The target is the bacterial endoribonuclease YoeB.

Target sequence: MYKIIFMTQSQKDAKKIASSGLKPKVLELIKIIEEDPFQYPPDYELLKGDMKGLISRRINKQHRLVYEVFESEKLIKIYRMWSHYD

Starting nanobody, numbered sequentially along its chain: EVQLVESGGGLVQPGRSLTLSCAASGFDVLFATMGWYRQAPGKQRELVAAIIFRTTNYADSVKGRFTISRDNAKNSIYLQMNSLRPEDTALYYCAKLGPDGFPNGRVDEPEYWGQGTQVTVSS

Predicted starting complex, target first:
């Protein structure tokens, strides 16, 4: 299994995830990527441009789980789990 | 407001067990990097165990004897200390570390500290 680390912004996102009832969905996705970060289904997107190398998976219509895979270390860094600061 | 409240310390005989608890408030421990540190008299504070999500790390001196765990419903972490030795005598601190990376054992890495709970292992 891959090690999971929550980076600065994703730790801040946790409050919004909790208040919106999305915590079970986030944990479900993390369970999937923890075993295989490229598991398909569910669908994922390889991000481009400034975010090249990052992977995005839908939590819902609005919010995404964004992460990076470090294969040599068996490590996943979670960068975001929320799309906007409202 | 981040707060960390340790409990469970005490005086125990060598070979016995203790469980330390740390109740956290102001953040979700599931997504945080949490650790237990200890400071023996005349020594520097040292990392004992750390947990981030499902990953744990232990100081070599406690591997196989101590177990860090988390209870998400109580927003708490624990340190189960088995086969206690006199050299485990120390003030034990719960800590919330900075958000980046896995802990490397530095005493300046934590953002917040609890008040500490004393563990004394003596005959």
């Amino acid at each position: 299994m891959y090690k999971i680390i929550f980076m600065t912004q994703s730790q801040k996102d946790a409050k919004k995830i909790a208040s919106s009832g999305l915590k079970p969905k986030v944990l479900e996705l993390i369970k999937i990527i923890e075993e295989d970060p490229f598991q398909y289904p569910p669908d994922y997107e390889l991000l481009k441009g400034d975010m090249k190398g990052l992977i995005s998976r839908r939590i819902n219509k609005q919010h995404r789980l964004v992460y990076e895979v470090f294969e040599s270390e068996k490590l996943i860094k979670i960068y975001r789990m929320w799309s906007h600061y409202d | 407001e981040v707060q960390l409240v340790e409990s469970g310390g005490g005086l125990v005989q060598p070979g016995r067990s203790l469980t330390l608890s740390c109740a956290a408030s102001g953040f979700d421990v599931l997504f945080a990097t949490m650790g237990w540190y200890r400071q023996a008299p005349g020594k520097q504070r040292e990392l004992v165990a750390a947990i981030i999500f499902r990953t744990t790390n232990y100081a070599d001196s406690v591997k196989g004897r101590f177990t860090i765990s988390r209870d998400n419903a109580k927003n708490s972490i624990y340190l189960q200390m088995n086969s206690l030795r006199p050299e485990d005598t120390a003030l034990y601190y719960c800590a919330k570390l900075g958000p980046d990376g896995f802990p490397n054992g530095r005493v300046d890495e934590p953002e917040y500290w609890g008040q500490g709970t004393q563990v004394t292992v003596s005959s």

All structures and binding outcomes here are computed predictions that only experiments could confirm.

## Variant 1

Binder Ile52 rests against target Ile5, while binder Ala32 and Asp100 graze target Gln11 and Met7, respectively. What happens to affinity with Ala32Ser + Ile52Met + Asp100Glu?

Result: Predicted affinity rises, making this the running best. Met52 reaches target Ile4 as well as Ile5, Glu100 brushes target Met7 and Lys77, and the binder's Gly26 backbone gains a hydrogen bond to target Lys15. Longer side chains may help, but no swap can be credited alone.

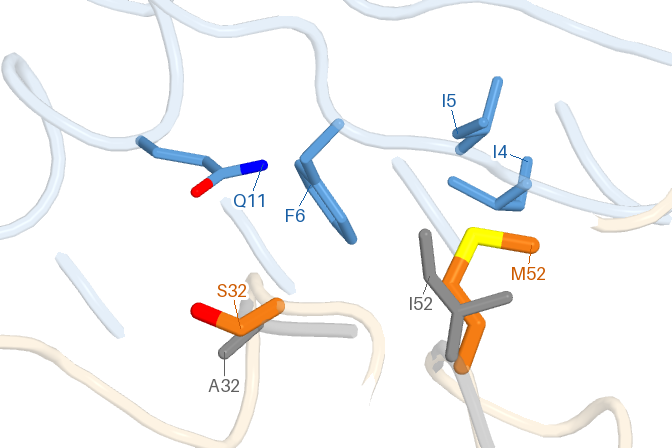
Ile52Met and Ala32Ser (old side chains gray, new orange) beside target Ile4, Ile5, Phe6 and Gln11 (blue). Dashes in these pictures mark polar contacts in a single prediction; only those that persist from model to model count as bonds in the text.

## Variant 2

Binder Pro103, in CDR3, lies against target Lys3, Ile5 and Leu75. Does Pro103Asp bind better or worse than the running best?

Result: Neither; predicted binding is about the same, and the swap is set aside. Aspartate keeps only the Ile5 contact, suggesting that proline's other contacts are dispensable.

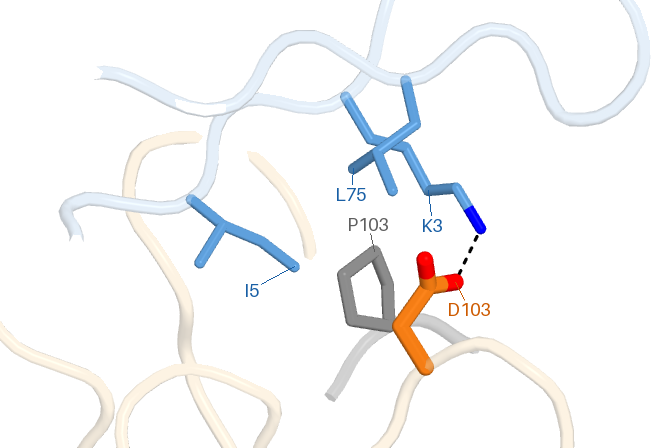
Pro103Asp beside target Lys3, Ile5 and Leu75.

## Variant 3

Binder Arg54 forms a salt bridge with target Glu34 but sits near the like-charged target Lys31. Binder Met52 and Pro103 both meet target Ile5. Does Met52Thr + Arg54Ser + Pro103Asp make the binder less sticky?

Result: No, it is modelled as about equally sticky, so the running best stays. Packing thins at positions 52 and 103 and the bridge disappears, but Ser54 hydrogen-bonds to the target's Ile4 backbone, which may compensate.

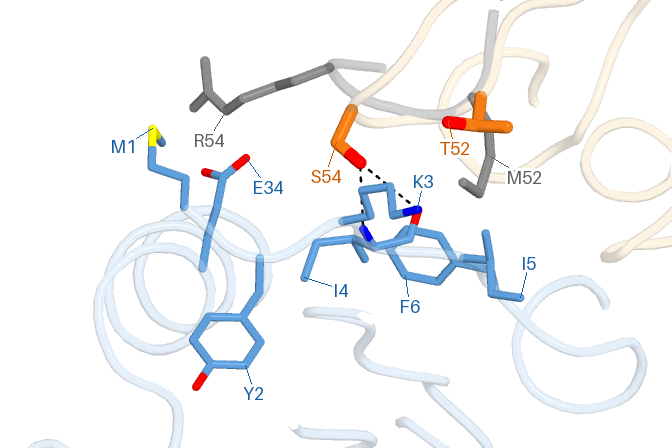
Arg54Ser and Met52Thr near target Ile4, Ile5 and Glu34.

## Variant 4

Binder Phe31, in CDR1, nestles among target Phe6, Ala14, Lys23, Leu27 and Met81. Binder Gly26 hydrogen-bonds to target Lys15, and binder Thr55 skims target Lys3. How does affinity respond to Gly26Pro + Phe31Met + Thr55Ser?

Result: Predicted affinity falls sharply, and the swaps are dropped. Met31 misses target Lys23 and Leu27, and Pro26 loses the hydrogen bond. Flexible methionine may fill the pocket less well than a flat ring, though its effect is not isolated.

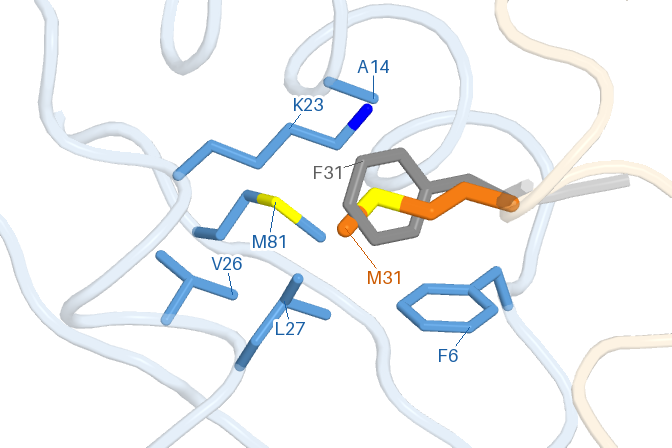
Phe31Met among target Phe6, Ala14, Lys23, Leu27 and Met81.

## Variant 5

Binder Ser32 grazes target Gln11, binder Met52 covers target Ile4 and Ile5, and binder Pro103 meets target Lys3, Ile5 and Leu75. Is binding better or worse with Ser32Ala + Met52Thr + Pro103Asp?

Result: Better; predicted binding improves, and this becomes the running best. Thr52 makes only light contact, but Asp103 forms a salt bridge with target Lys3, against which binder Phe102 now settles. That pairing may help, although Asp103 brought no gain in earlier variants, so the combination seems to matter.

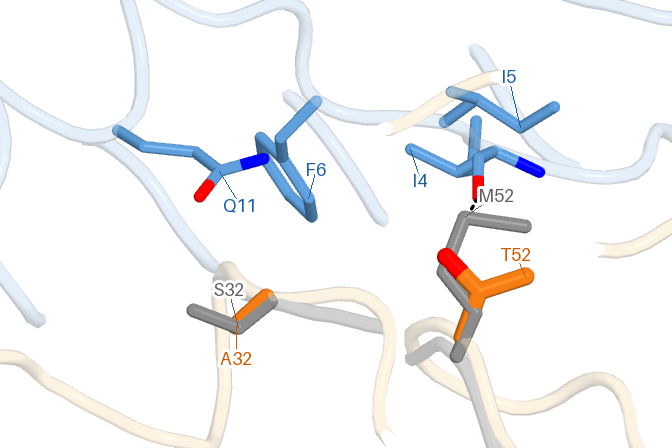
Met52Thr and Ser32Ala beside target Ile4, Ile5, Phe6 and Gln11.

## Variant 6

Binder Asp28 pairs with the positive target Lys23, binder Phe102 leans on target Lys3, and binder Thr33 has no lasting contact. Does Asp28Thr + Thr33Val + Phe102Tyr reduce stickiness?

Result: Yes, the binder is predicted to be far less sticky, and the swaps are discarded. Thr28 hydrogen-bonds to the target backbone at Gln11 and Lys15, but the salt bridge goes, Tyr102 only skims Lys3, and binder Leu30, Phe31 and Phe53 each lose a contact. These losses probably outweigh the new bonds.

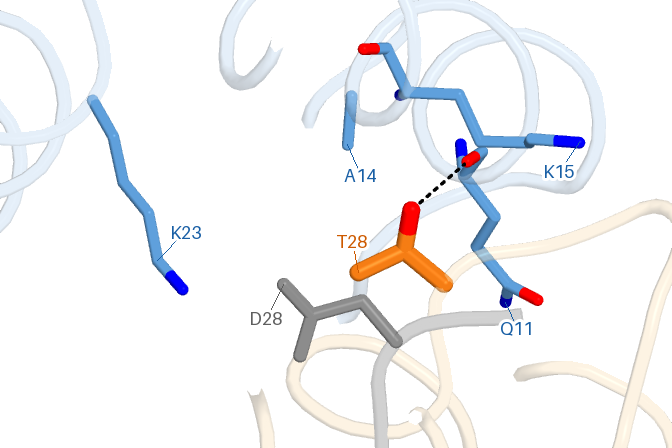
Asp28Thr beside target Gln11, Ala14, Lys15 and Lys23.

## Variant 7

Binder Glu100, in CDR3, now rests on target Met7 and forms a salt bridge with target Lys77. What happens to affinity with Glu100Phe?

Result: Computed affinity falls steeply, so Glu100 stays. The ring touches target Ile5, Met7 and Lys77, but cannot pair charges, and binder Phe102 loses target Lys3. Added hydrophobic bulk apparently does not repay those losses.

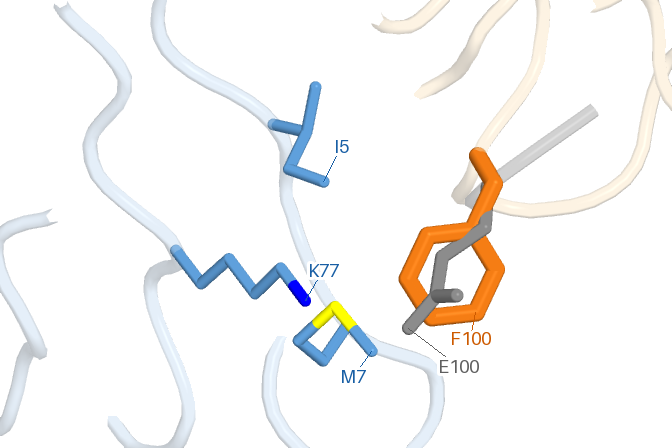
Glu100Phe beside target Ile5, Met7 and Lys77.

## Variant 8

Binder Pro110, in CDR3, makes no persistent contact with the target. Would Pro110Val bind better or worse?

Result: Better; predicted binding improves, giving a new running best. Val110 also stays off the target, yet binder Phe31 trades target Leu27 for Val26, and binder Thr52 and Phe53 gain packing against target Ile5 and Glu34, respectively. Binder Glu100 loses its packing and salt bridge, so that bridge seems inessential. Removing proline may let the loop resettle, but the contacts offer no direct explanation.

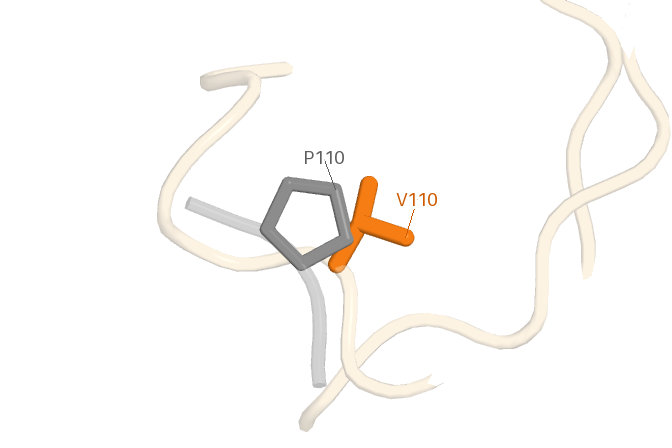
Pro110Val, with no target residue close enough to draw.

## Variant 9

Binder Pro99, in CDR3, sits against target Met7. Does Pro99Val make the binder less sticky?

Result: No, it is predicted to be about as sticky, and Pro99 stays. Valine keeps the Met7 contact, although binder Phe102 leaves target Ile5. Another compact, nonpolar side chain seems sufficient here.

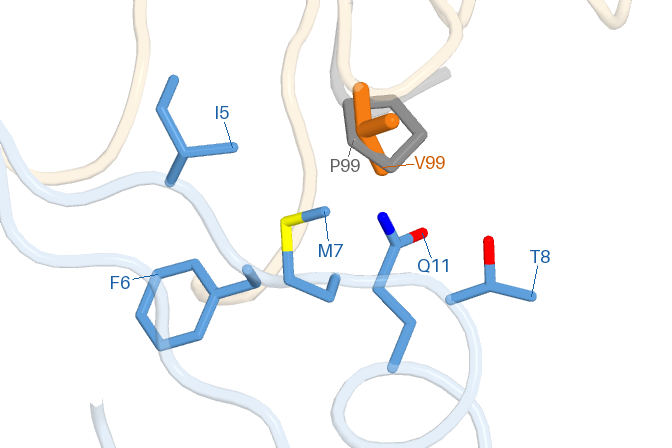
Pro99Val near target Ile5, Met7 and Thr8.

## Variant 10

Binder Leu30 and Pro99 touch target Leu27 and Met7, respectively, while binder Phe31 fills a pocket of target Phe6, Ala14, Lys23, Val26, Ile30 and Met81. What does Leu30Ile + Phe31Trp + Pro99Ala do to affinity?

Result: Predicted affinity falls, and the running best stands. Positions 30 and 99 of the binder keep their partners, while Trp31 exchanges target Ile30 for Leu27. The larger ring may sit less snugly, though any of the swaps could contribute.

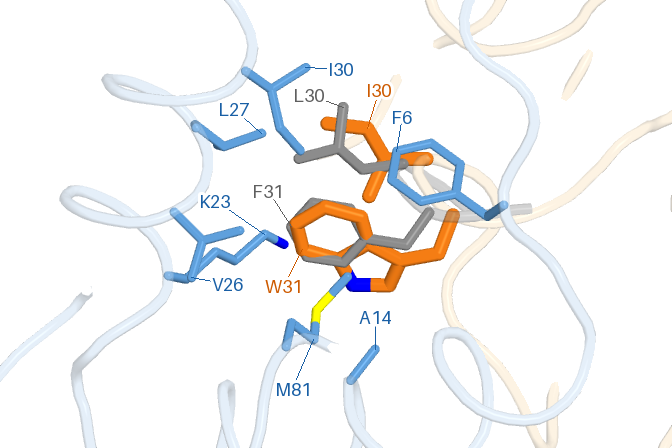
Phe31Trp and Leu30Ile among target Phe6, Val26, Leu27 and Ile30.

## Variant 11

Binder Arg54, in CDR2, makes a salt bridge with target Glu34. Does Arg54Leu bind better or worse than the running best?

Result: Worse; predicted binding drops, so arginine stays. Leucine lies against Glu34, and binder Phe53 picks up target Lys31. The likely cost is losing the bridge without a polar replacement, such as the hydrogen bond serine made in variant 3.

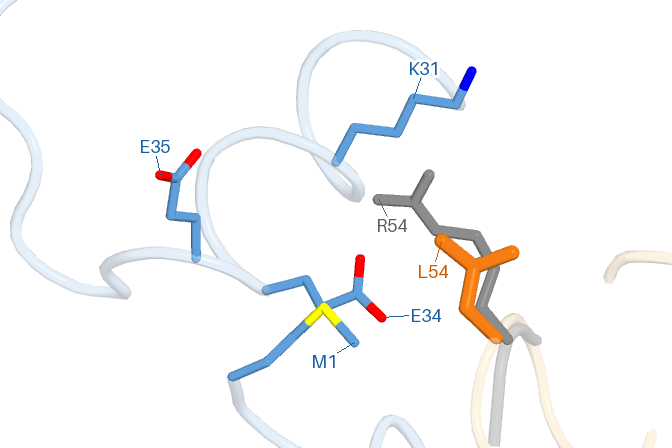
Arg54Leu near target Lys31, Glu34 and Glu35.

## Variant 12

Binder Phe53 spreads over target Ile4, Phe6, Leu27, Ile30 and Glu34. Binder Asp28 pairs with target Lys23, and binder Thr55 meets target Lys3. Is the binder less sticky with Asp28Glu + Phe53Gln + Thr55Asp?

Result: Yes, it is predicted to be much less sticky, and nothing is kept. No reliable bound arrangement emerges, so new contacts cannot be read. Putting polar glutamine on a largely hydrophobic patch is one plausible cause.

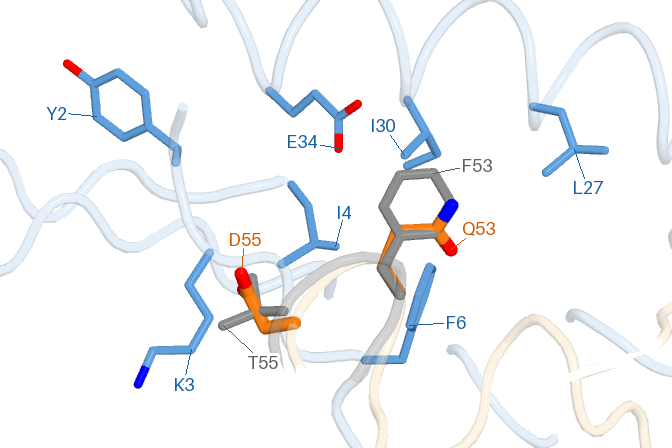
Phe53Gln and Thr55Asp with target Lys3, Ile4, Phe6, Leu27 and Ile30.

## Variant 13

Binder Phe31 occupies the pocket that includes target Phe6, Val26 and Met81. What happens to affinity with Phe31Gln alone?

Result: Predicted affinity plunges, and Phe31 stays. The binder can no longer be placed on the target with confidence. This single swap shows the position's importance, probably because an amide cannot replace a ring in oily surroundings.

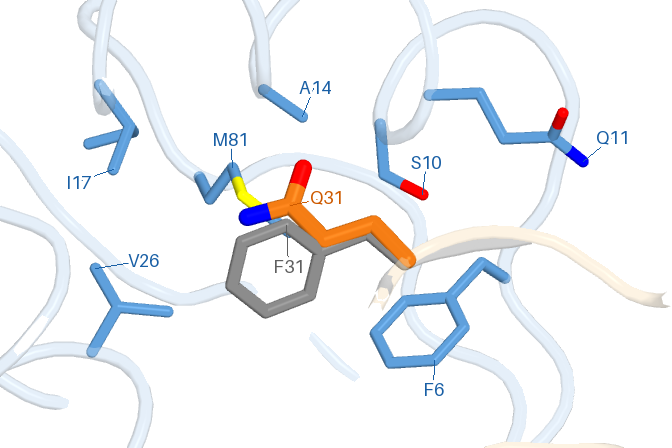
Phe31Gln, laid onto the earlier design's pose, near target Phe6, Ala14, Val26 and Met81.

## Variant 14

Binder Phe31 holds that same pocket, while binder Thr55 and Pro99 contact target Lys3 and Met7, respectively. Is binding better or worse with Phe31Tyr + Thr55His + Pro99Tyr?

Result: Far worse; computed binding drops, and the swaps are left behind. Tyr99 adds target Ile5, but Tyr31 misses target Val26 and Ile30. Binder Thr52 loses a hydrogen bond and binder Phe53 loses some packing. The pocket may disfavor a hydroxyl, or bulk at 99 may shift the binder.

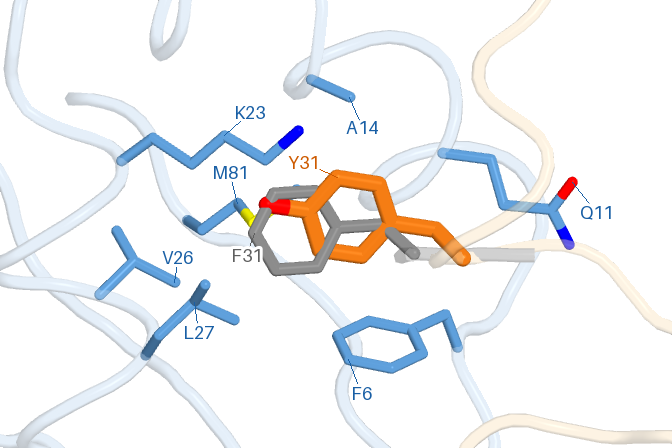
Phe31Tyr among target Phe6, Ala14, Lys23, Val26 and Met81.

## Variant 15

Binder Asp103 forms a salt bridge with target Lys3. Does Asp103Glu cost any stickiness?

Result: No, modelled stickiness is about equal, and Asp103 stays. Glutamate preserves the bridge, and binder Phe31 adds target Leu27. The flexible lysine can apparently reach either acid.

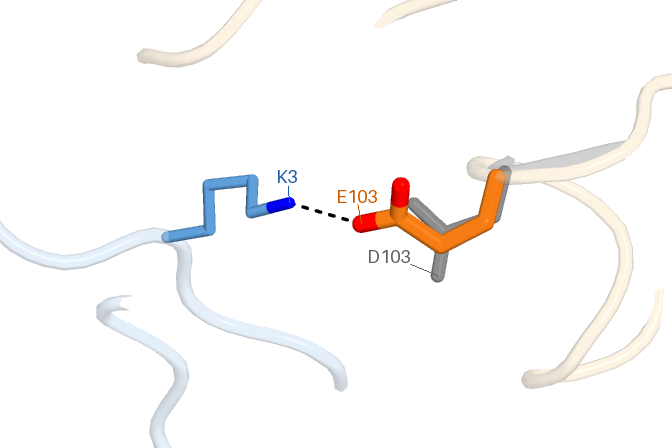
Asp103Glu beside target Lys3.

## Variant 16

Binder Thr52 hydrogen-bonds to the target's Ile4 backbone and touches its Ile5. Binder Leu30 and Pro99 rest on target Leu27 and Met7, respectively. How does affinity change with Leu30Trp + Thr52Val + Pro99Arg?

Result: Predicted affinity falls greatly, leaving the running best unchanged. Trp30 adds target Lys23, Val52 meets target Ile4 and Phe6 without the hydrogen bond, and Arg99 only brushes the surface around Met7. The missing hydroxyl and the long, charged arginine may both hurt.

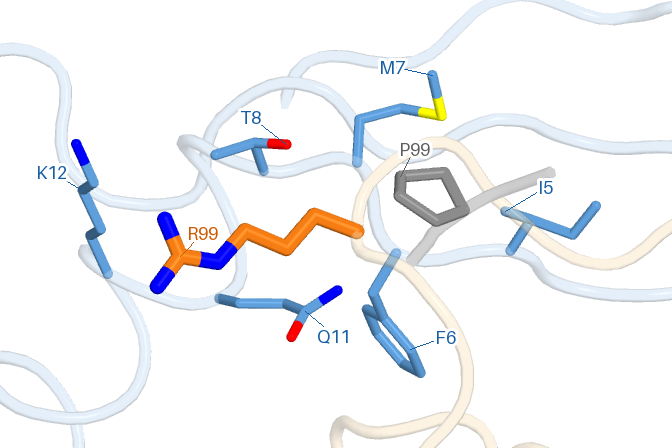
Pro99Arg near target Phe6, Met7, Thr8 and Gln11.

## Variant 17

Binder Gly26, in CDR1, hydrogen-bonds through its backbone to target Lys15. Does Gly26Pro bind better or worse?

Result: Neither; predicted binding is about the same, and glycine stays. Proline loses the bond, while binder Phe31 gains target Leu27. The bond seems to matter little, which points toward Phe31Met as the likelier liability in variant 4.

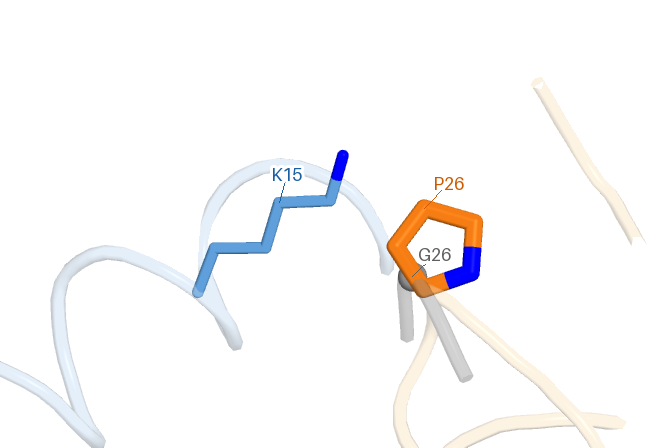
Gly26Pro beside target Lys15.

## Variant 18

Binder Gly26 reaches target Lys15 using only its backbone. Does adding a side chain with Gly26Gln make the binder less sticky?

Result: No, expected stickiness is about the same, and the swap is not adopted. The backbone bond survives, and the side chain appears to add nothing to the interface.

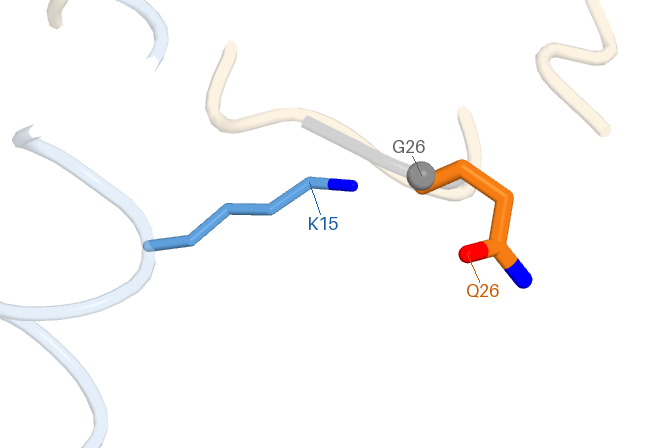
Gly26Gln beside target Lys15.

## What the predictions favor

Variant 8 is the overall best, predicted to bind far better than the start. It differs from the start by Ile52Thr + Asp100Glu + Pro103Asp + Pro110Val.

Final sequence: EVQLVESGGGLVQPGRSLTLSCAASGFDVLFATMGWYRQAPGKQRELVAAITFRTTNYADSVKGRFTISRDNAKNSIYLQMNSLRPEDTALYYCAKLGPEGFDNGRVDEVEYWGQGTQVTVSS

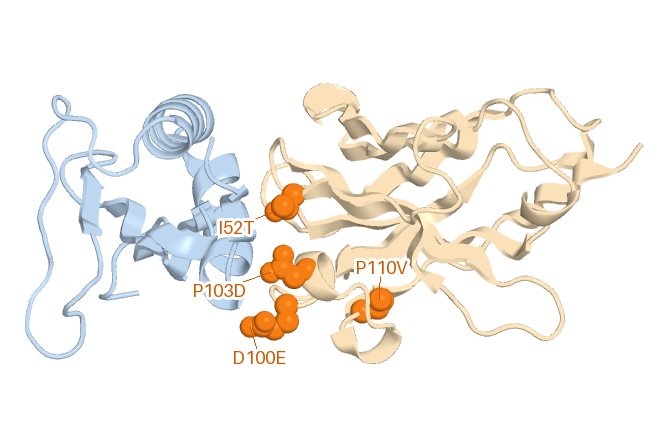
The final complex, with the target pale blue, the binder pale orange and side chains that differ from the start as orange spheres.

The predictions favor a hydrophobic center, with binder Phe31 in the pocket around target Phe6, and binder Phe53 and Leu30 alongside. The evidence is firmest for Phe31, since the other two change only in combinations.

Around that center, they favor complementary charges: binder Asp28 facing target Lys23, binder Arg54 facing target Glu34, and either acid at binder position 103 facing target Lys3. Binder Thr52 supplies a hydrogen bond to the target backbone, and a compact nonpolar residue suits binder position 99. Binder position 26 is tolerant, while Val110 seems to help indirectly.

The predictions argue against replacing Phe31, especially with a polar residue, and against making binder positions 54 or 100 hydrophobic. Bulky side chains at binder position 99 also deserve caution, though they appear only alongside other swaps.